# Mutating a minibinder against a DUF1036 protein

The target is a DUF1036 domain-containing protein from Cyanobacteriota.

Target sequence: MKKSLLKKSCNNYSFAKLASILTLTSTLQLIGFALPAQLTAYAAERNGPVKLCNGDVREETVTAAIMYYSFEKNGWIAQGWYNIAPGKCAYVLSYRGGMFVYGKTPNTVYSGSGSTGFCGPISAGFYGYQKTTCNSNEKFYRGIEIAVPSNGGGFRFTFGNPSKVRDDF

Starting binder sequence: MSENEKIRIRLSISKNDDGTYAVEIRLTKRKEVKENYAALMPDKPPEGASRLEVSFKDLGDYDEIVVDYIFSDEEHAKKFLRELLGE

Predicted structure:
């Protein structure tokens, strides 16, 4: 059960205001480059655990795939399938930085609306370099872009409603 | 939501039962809008954040993306919220 703080934030912000904050942050990055470059030398970037969780409102199994950058393989890797039972989570990797997530159930597709994605088989497990030109036995899966923090903290992505996740720690 | 409002963003702060604090960014967007929620998950993690939780929900004509930054202490959470609001 969450306990709301009395000082709630704003109601609906327009995207233009958030984009303005982003623009200011980008400009300030040039200024911050001169100062925090020395300070960031002491703040070690760390991978953290990434979990995918099934909060599907129909309580169907989520079949998930991911795409991430591998320094070991020197490239973007796509892999699947993770079959995640309703209310459960699956640990998928230790990571930091940008990655992409795709999921499906018999009745729901959890996919991104951008152009970034990867080819993969319909049901067979897979692991390999990203492909965007799919053969006849593959589909193109559009990924939901996420950014895993570099502070070593945990990252959890939930398909659907987080309140349906029963995470046994 | 008007036809000119293709994206709606809602910010909040709350306290979890385990004593941690969540700063939440809730984005509701029409499906035809290209995703740009990298802005909701900045490259530099906010000071004091212990983990990040993201959820994605299909609402028919809309997608809902919820980003929760989890903090161990209230002051870091409040600082981050003020930064998001442009203080």
């Amino acid at each position: 059960m969450k306990k709301s703080l009395l000082k709630k934030s704003c109601n609906n912000y327009s995207f233009a205001k958030l984009a303005s904050i982003l623009t200011l942050t980008s400009t300030l990055q040039l200024i911050g480059f001169a100062l925090p470059a020395q300070l960031t030398a002491y703040a070690a970037e760390r991978n953290g655990p990434v979990k995918l969780c099934n909060g599907d409102v129909r309580e169907e199994t989520v079949t998930a795939a991911i795409m991430y950058y591998s320094f070991e393989k020197n490239g973007w890797i796509a892999q699947g399938w993770y079959n995640i039972a309703p209310g459960k989570c699956a640990y998928v990797l230790s990571y930091r930085g940008g990655m992409f997530v795709y999921g499906k159930t018999p009745n729901t597709v959890y996919s991104g609306s951008g152009s970034t994605g990867f080819c993969g088989p319909i049901s067979a497990g897979f692991y390999g370099y990203q492909k965007t030109t799919c053969n006849s036995n593959e589909k193109f899966y559009r990924g939901i872009e996420i950014a895993v923090p570099s502070n070593g903290g945990g990252f959890r992505f939930t398909f659907g409603n987080p309140s349906k996740v029963r995470d046994d720690f | 939501m008007s036809e000119n409002e293709k994206i709606r963003i809602r910010l909040s702060i709350s306290k979890n039962d385990d004593g941690t604090y969540a700063v939440e960014i809730r984005l509701t967007k029409r499906k035809e809008v290209k995703e740009n929620y990298a802005a909701l998950m900045p490259d530099k993690p906010p000071e004091g954040a212990s983990r990040l939780e993201v959820s994605f929900k299909d609402l028919g004509d809309y997608d809902e993306i919820v980003v929760d930054y989890i903090f161990s202490d209230e002051e870091h959470a409040k600082k981050f919220l003020r930064e998001l609001l442009g203080e």

All structures and outcomes here come from computed predictions, not measurements.

1. Binder Val54 lies against target Phe155 and Phe157, and binder Asp68 forms a salt bridge with target Lys2. How should the V54Y, D68Q variant rank against the starting design? Far below it in predicted binding, with no reliable placement on the target. Tyrosine may crowd the aromatic rings, while glutamine gives up the charge pairing.

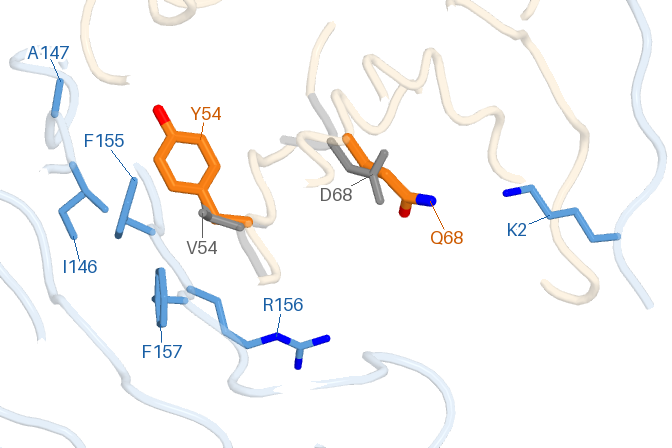
V54Y and D68Q near target Lys2, Phe155 and Phe157, with old side chains gray, new ones orange and target residues blue. Throughout, dashed lines are the polar contacts of just the one model drawn; a bond that most other predictions lack is treated as absent in the text.

2. Binder Lys31 and Glu35 only graze target Ser113. Should K31N with E35S be a priority to make? No, predicted binding falls. Both new residues still graze Ser113, but the binder shifts. Its Met41 gains target Phe155, while its Ile13 leaves target Leu5 and its Lys29 loses a hydrogen bond to Ser113. The mutated loop may help position its neighbors.

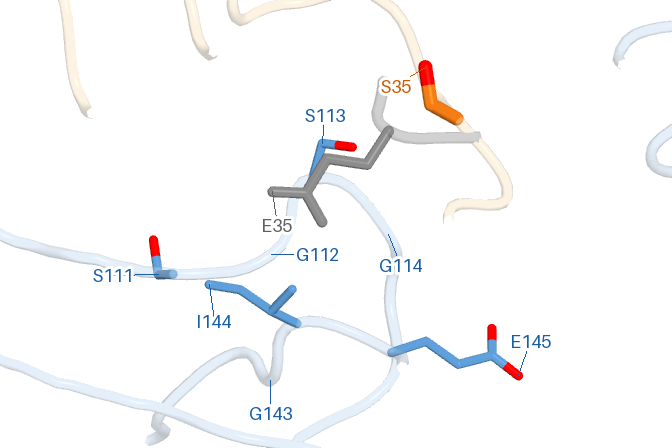
E35S near target Ser113 and Ile144.

3. Binder Asp17 hydrogen-bonds to target Met1, while Glu83, in the binder's helix, has no lasting contact. Do D17M and E83W leave affinity intact? No, predicted affinity drops sharply, and the binding arrangement becomes uncertain. Either the loss of a polar loop anchor or the bulk of tryptophan could be responsible.

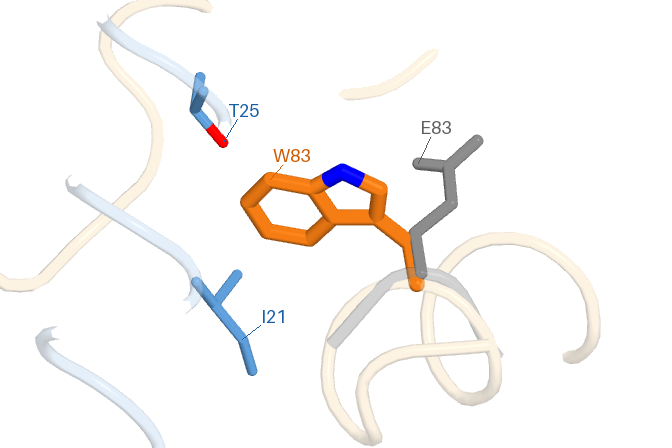
E83W overlaid on the earlier pose, near target Ile21 and Thr25.

4. Leu52, in the binder's third strand, rests on target Pro149 and Phe155, and binder Leu84 brushes target Leu18 and Ile21. Would the L52R, L84E variant bind less well than the best design so far? Yes, it is predicted to bind far less well. No dependable complex emerges, perhaps because both mutations bring charge to nonpolar surfaces.

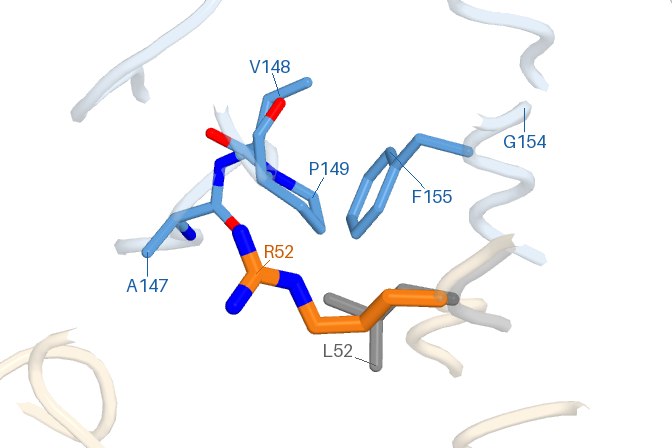
L52R overlaid on the earlier pose, near target Pro149 and Phe155.

5. Binder loop residue Met41 contacts target Ala147, and binder strand residue Ser55 meets target Thr158 and Pro162. Where should the M41L, S55N variant rank? Far below the best design so far in predicted binding. Its contacts cannot be assigned reliably, though branched leucine or the larger asparagine may fit poorly.

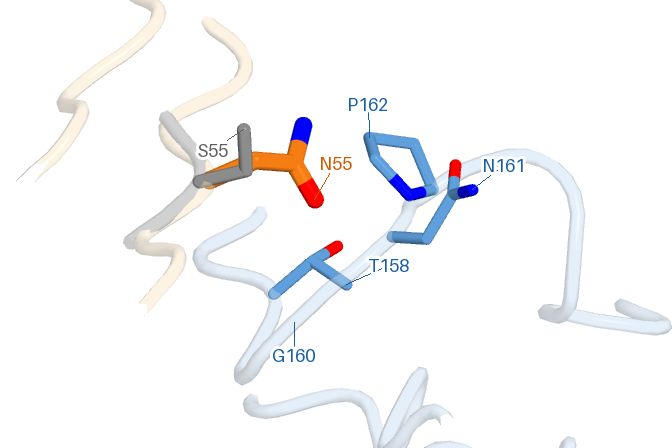
S55N overlaid on the earlier pose, near target Thr158 and Pro162.

6. Binder Asp17 holds target Met1, and binder Leu52 covers target Pro149 and Phe155. Does D17P with L52V deserve priority? No, expected binding falls steeply, leaving no trustworthy pose. Proline restricts the loop and lacks a backbone hydrogen-bond donor, while valine, although nonpolar, may be too short.

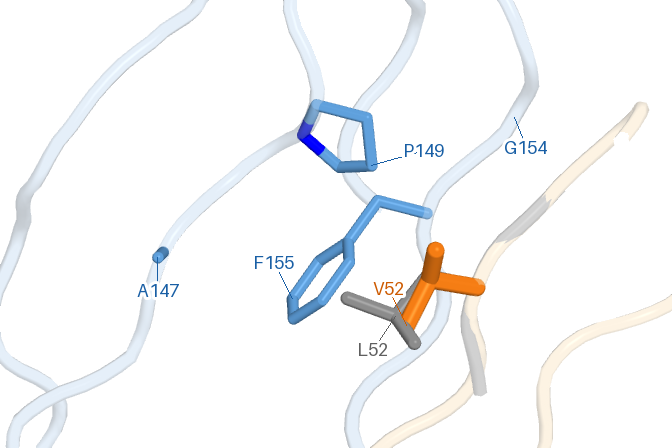
L52V overlaid on the earlier pose, near target Pro149 and Phe155.

7. Binder Ser50 and Leu52 both make backbone hydrogen bonds to target Gly154, and Leu52 also bonds to target Arg156. Does affinity survive S50T with L52D? No, modelled affinity drops greatly, and the binder's position is unclear. Burying aspartate against target Phe155 is probably costly, although threonine may contribute.

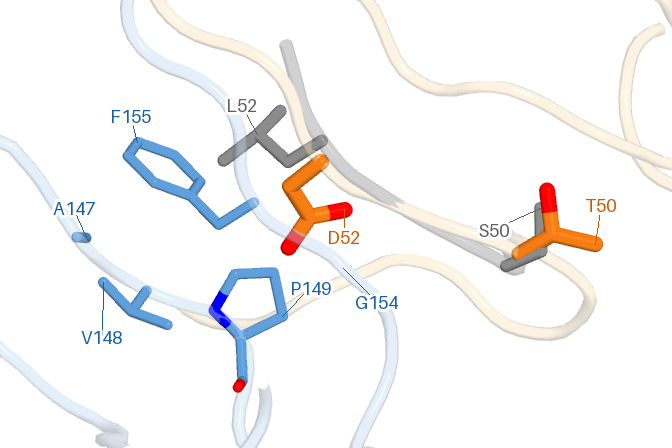
S50T and L52D overlaid on the earlier pose, near target Pro149, Gly154 and Phe155.

8. In the binder's strands, Ala22 skims target Lys2, and Lys57 skims target Val57, Gly160 and Asn161. Would the A22D, K57R variant bind less well? No, it is predicted to bind better, and both mutations are carried forward. Arg57 settles against Gly160, while Asp22 has no steady partner. Binder Ile25, Ala38 and Ala39 gain contacts with target Leu18, Ile146 and Phe15, respectively. This nonpolar packing may outweigh contacts lost at target Lys2, Leu5 and Ser113.

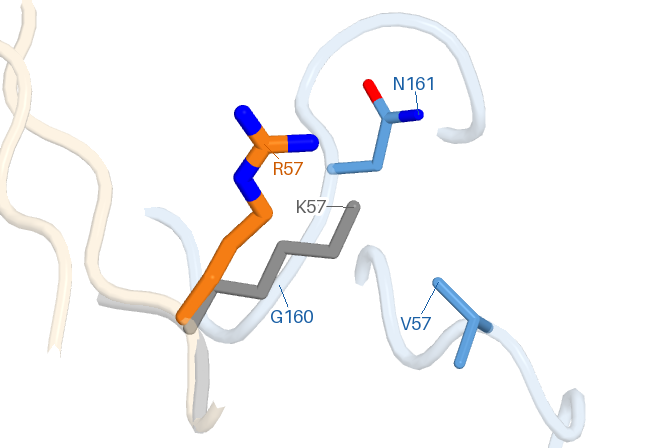
K57R near target Val57, Gly160 and Asn161.

9. Binder Lys44 touches target Tyr42, and binder Phe56 nestles among target Tyr110, Ile144 and Phe157. How should the K44H, F56W variant rank against the best design so far? Far below it in computed binding, without a credible pose. The site may be too tight for tryptophan, though the loop mutation could also matter.

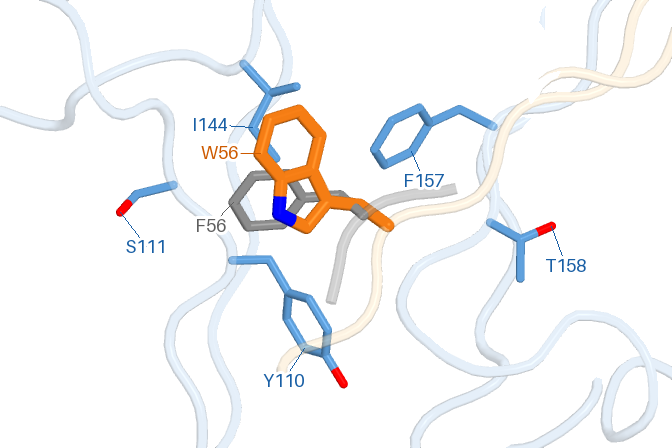
F56W near target Tyr110, Ile144 and Phe157.

10. Binder Lys15 lightly contacts target Lys2 and Lys3, while binder Phe56 fills the target's nonpolar site around Phe157. Should K15E with F56D be prioritized? No, predicted binding falls a long way, and no reliable complex appears. Replacing an aromatic ring with a small, charged group probably sacrifices packing, but its effect cannot be separated from that of K15E.

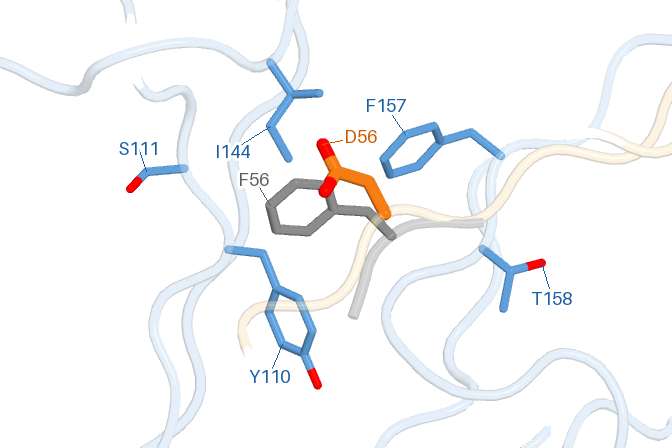
F56D overlaid on the earlier pose, near target Tyr110, Ile144 and Phe157.

11. Ile13, in the binder's first strand, just reaches target Leu6, and binder loop residue Pro45 rests on target Pro149 and Asn151. Do I13L and P45M leave affinity unchanged? No, predicted affinity actually increases, and both are kept. Leu13 lies against target Leu5 and forms backbone hydrogen bonds with Leu5 and Leu6. Met45 retains proline's contacts and adds a backbone bond to target Ser150, while binder Ala38 gains one to target Glu145. Better backbone pairing may explain the gain, though neither mutation is tested alone.

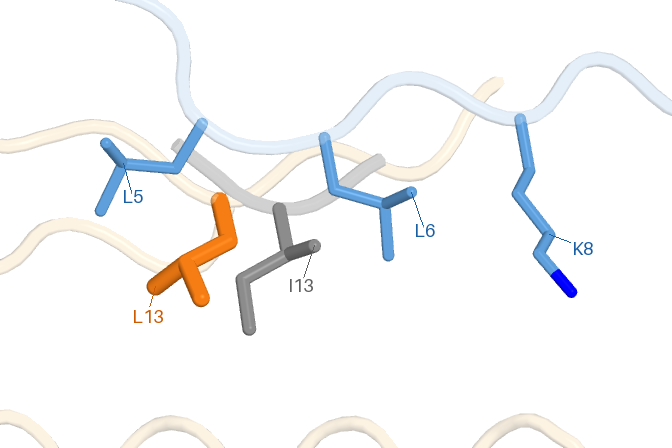
I13L near target Leu5, Leu6 and Lys8.

12. Binder Ile9 contacts target Tyr13 and Leu18 and pairs with the backbone of target Cys10. Binder Lys44 has only glancing contacts, including target Asn151. Would the I9V, K44V variant bind less well? No, it is expected to bind about as well, and it is not adopted. Val9 loses Leu18 but keeps Tyr13 and Cys10, which may suffice, and Val44 leans on Asn151.

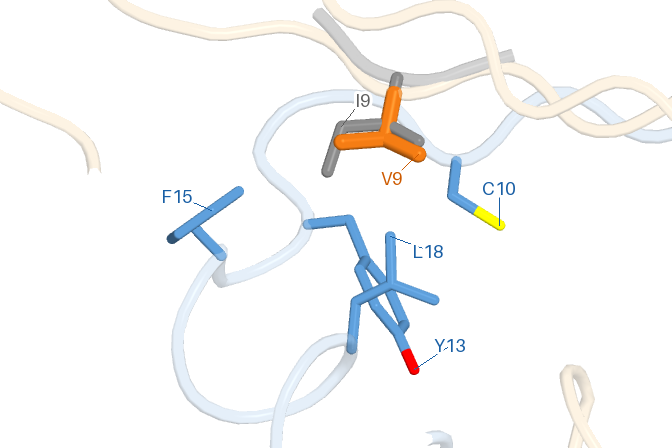
I9V near target Cys10, Tyr13 and Leu18.

13. Binder Ile7 grazes target Asn11 and Tyr13, and binder Leu13 pairs with target Leu5 and Leu6. Where should the I7V, L13K variant rank? About level in predicted binding with the best design so far, which stays. The pose shifts: Val7 has no lasting contact, Lys13 only brushes target residues 9–11, and backbone bonds along the first strand disappear. A new salt bridge from binder Lys44 to target Glu45 may compensate, but the contacts do not fully explain the tie.

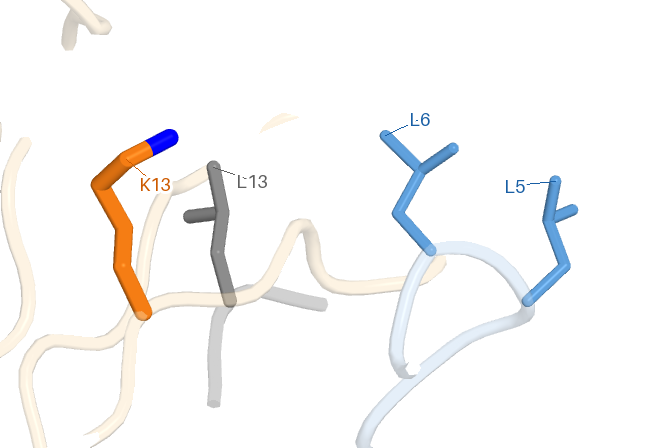
L13K near target Leu5 and Leu6.

14. Binder strand residues Asn16 and Tyr21 touch target Lys2 and Leu5, respectively. Is N16E with Y21M worth prioritizing? Not particularly; predicted binding is essentially unchanged, so neither is kept. Glu16 forms a salt bridge with Lys2, while Met21 hardly reaches Leu5. The gain and loss may cancel.

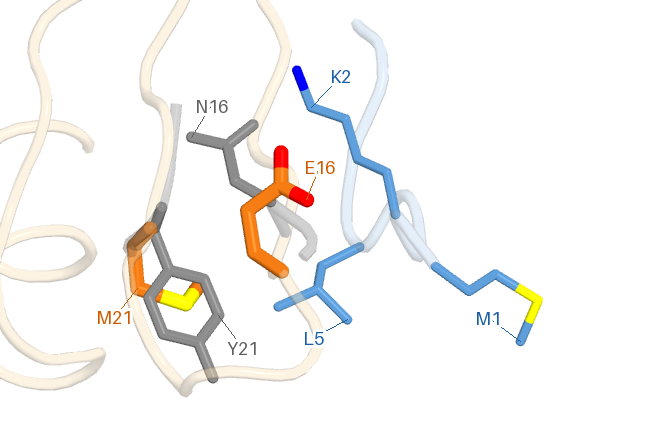
N16E and Y21M near target Met1, Lys2 and Leu5.

15. Binder Arg8 hydrogen-bonds to target Asn11, and the binder's terminal Glu87 skims target Lys8. Do R8V and E87D leave affinity intact? Yes, predicted affinity holds, and the best design so far stays. Val8 sits against Asn11, and Asp87 has no steady partner, suggesting that the hydrogen bond is dispensable.

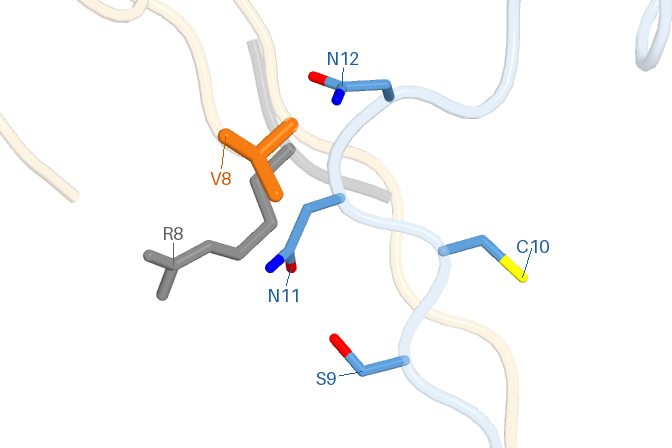
R8V near target Ser9 and Asn11.

16. Binder Arg8 bonds to target Asn11, and binder loop residue Glu35 now rests on target Phe15. Would the R8Y, E35G variant bind less well? No, its modelled binding is about the same, and it is set aside. Tyr8 makes no lasting contact, but Gly35 forms a backbone hydrogen bond to target Ser113, and binder Met41 gains target Phe155. These additions may offset the lost contacts.

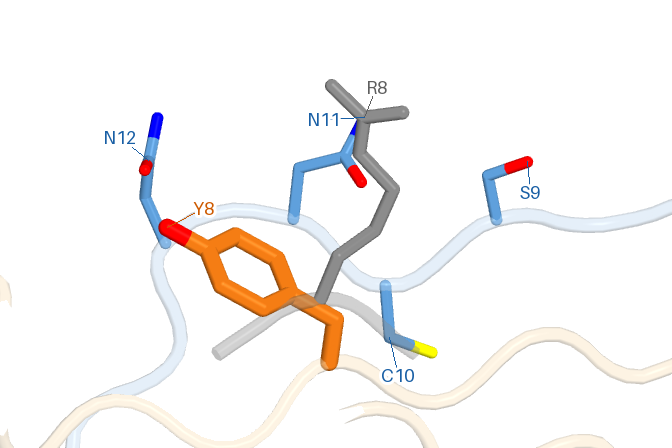
R8Y near target Ser9 and Asn11.

The best design overall carries I13L, A22D, P45M and K57R, and is predicted to bind far better than the start.

Final binder sequence: MSENEKIRIRLSLSKNDDGTYDVEIRLTKRKEVKENYAALMPDKMPEGASRLEVSFRDLGDYDEIVVDYIFSDEEHAKKFLRELLGE

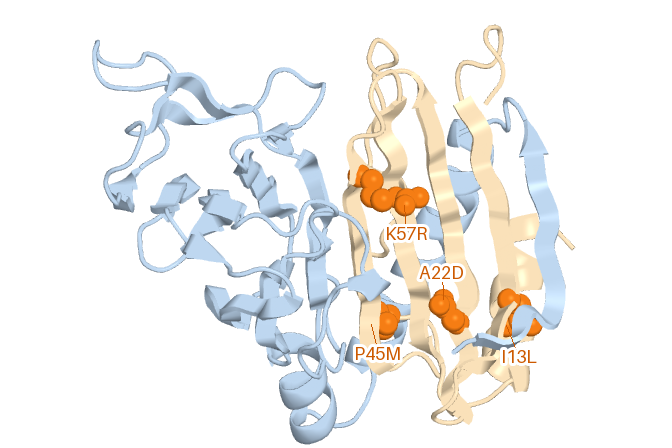
The final complex, with the target pale blue, the binder pale orange and side chains that differ from the start as orange spheres.

The predictions favor a binder whose third strand pairs with the backbone of target residues 153–160 and presents well-fitted nonpolar side chains. Binder Leu52 covers target Pro149 and Phe155, binder Val54 meets target Phe155 and Phe157, and binder Phe56 sits among target Tyr110, Ile144 and Phe157. Every variant that changes size or adds charge at these binder positions fares far worse, although each also carries a second mutation.

Around this core, the predictions favor binder Leu13 together with Met45, where backbone pairing extends, and Asp22 together with Arg57. In the final complex, Asp22 forms a salt bridge with target Lys2. Binder positions 7, 8, 9, 13, 16 and 21 appear more forgiving. Beyond preserving the core, the predictions argue for keeping the binder's polar Asp17 beside target Met1 and avoiding the pairs M41L with S55N and K31N with E35S.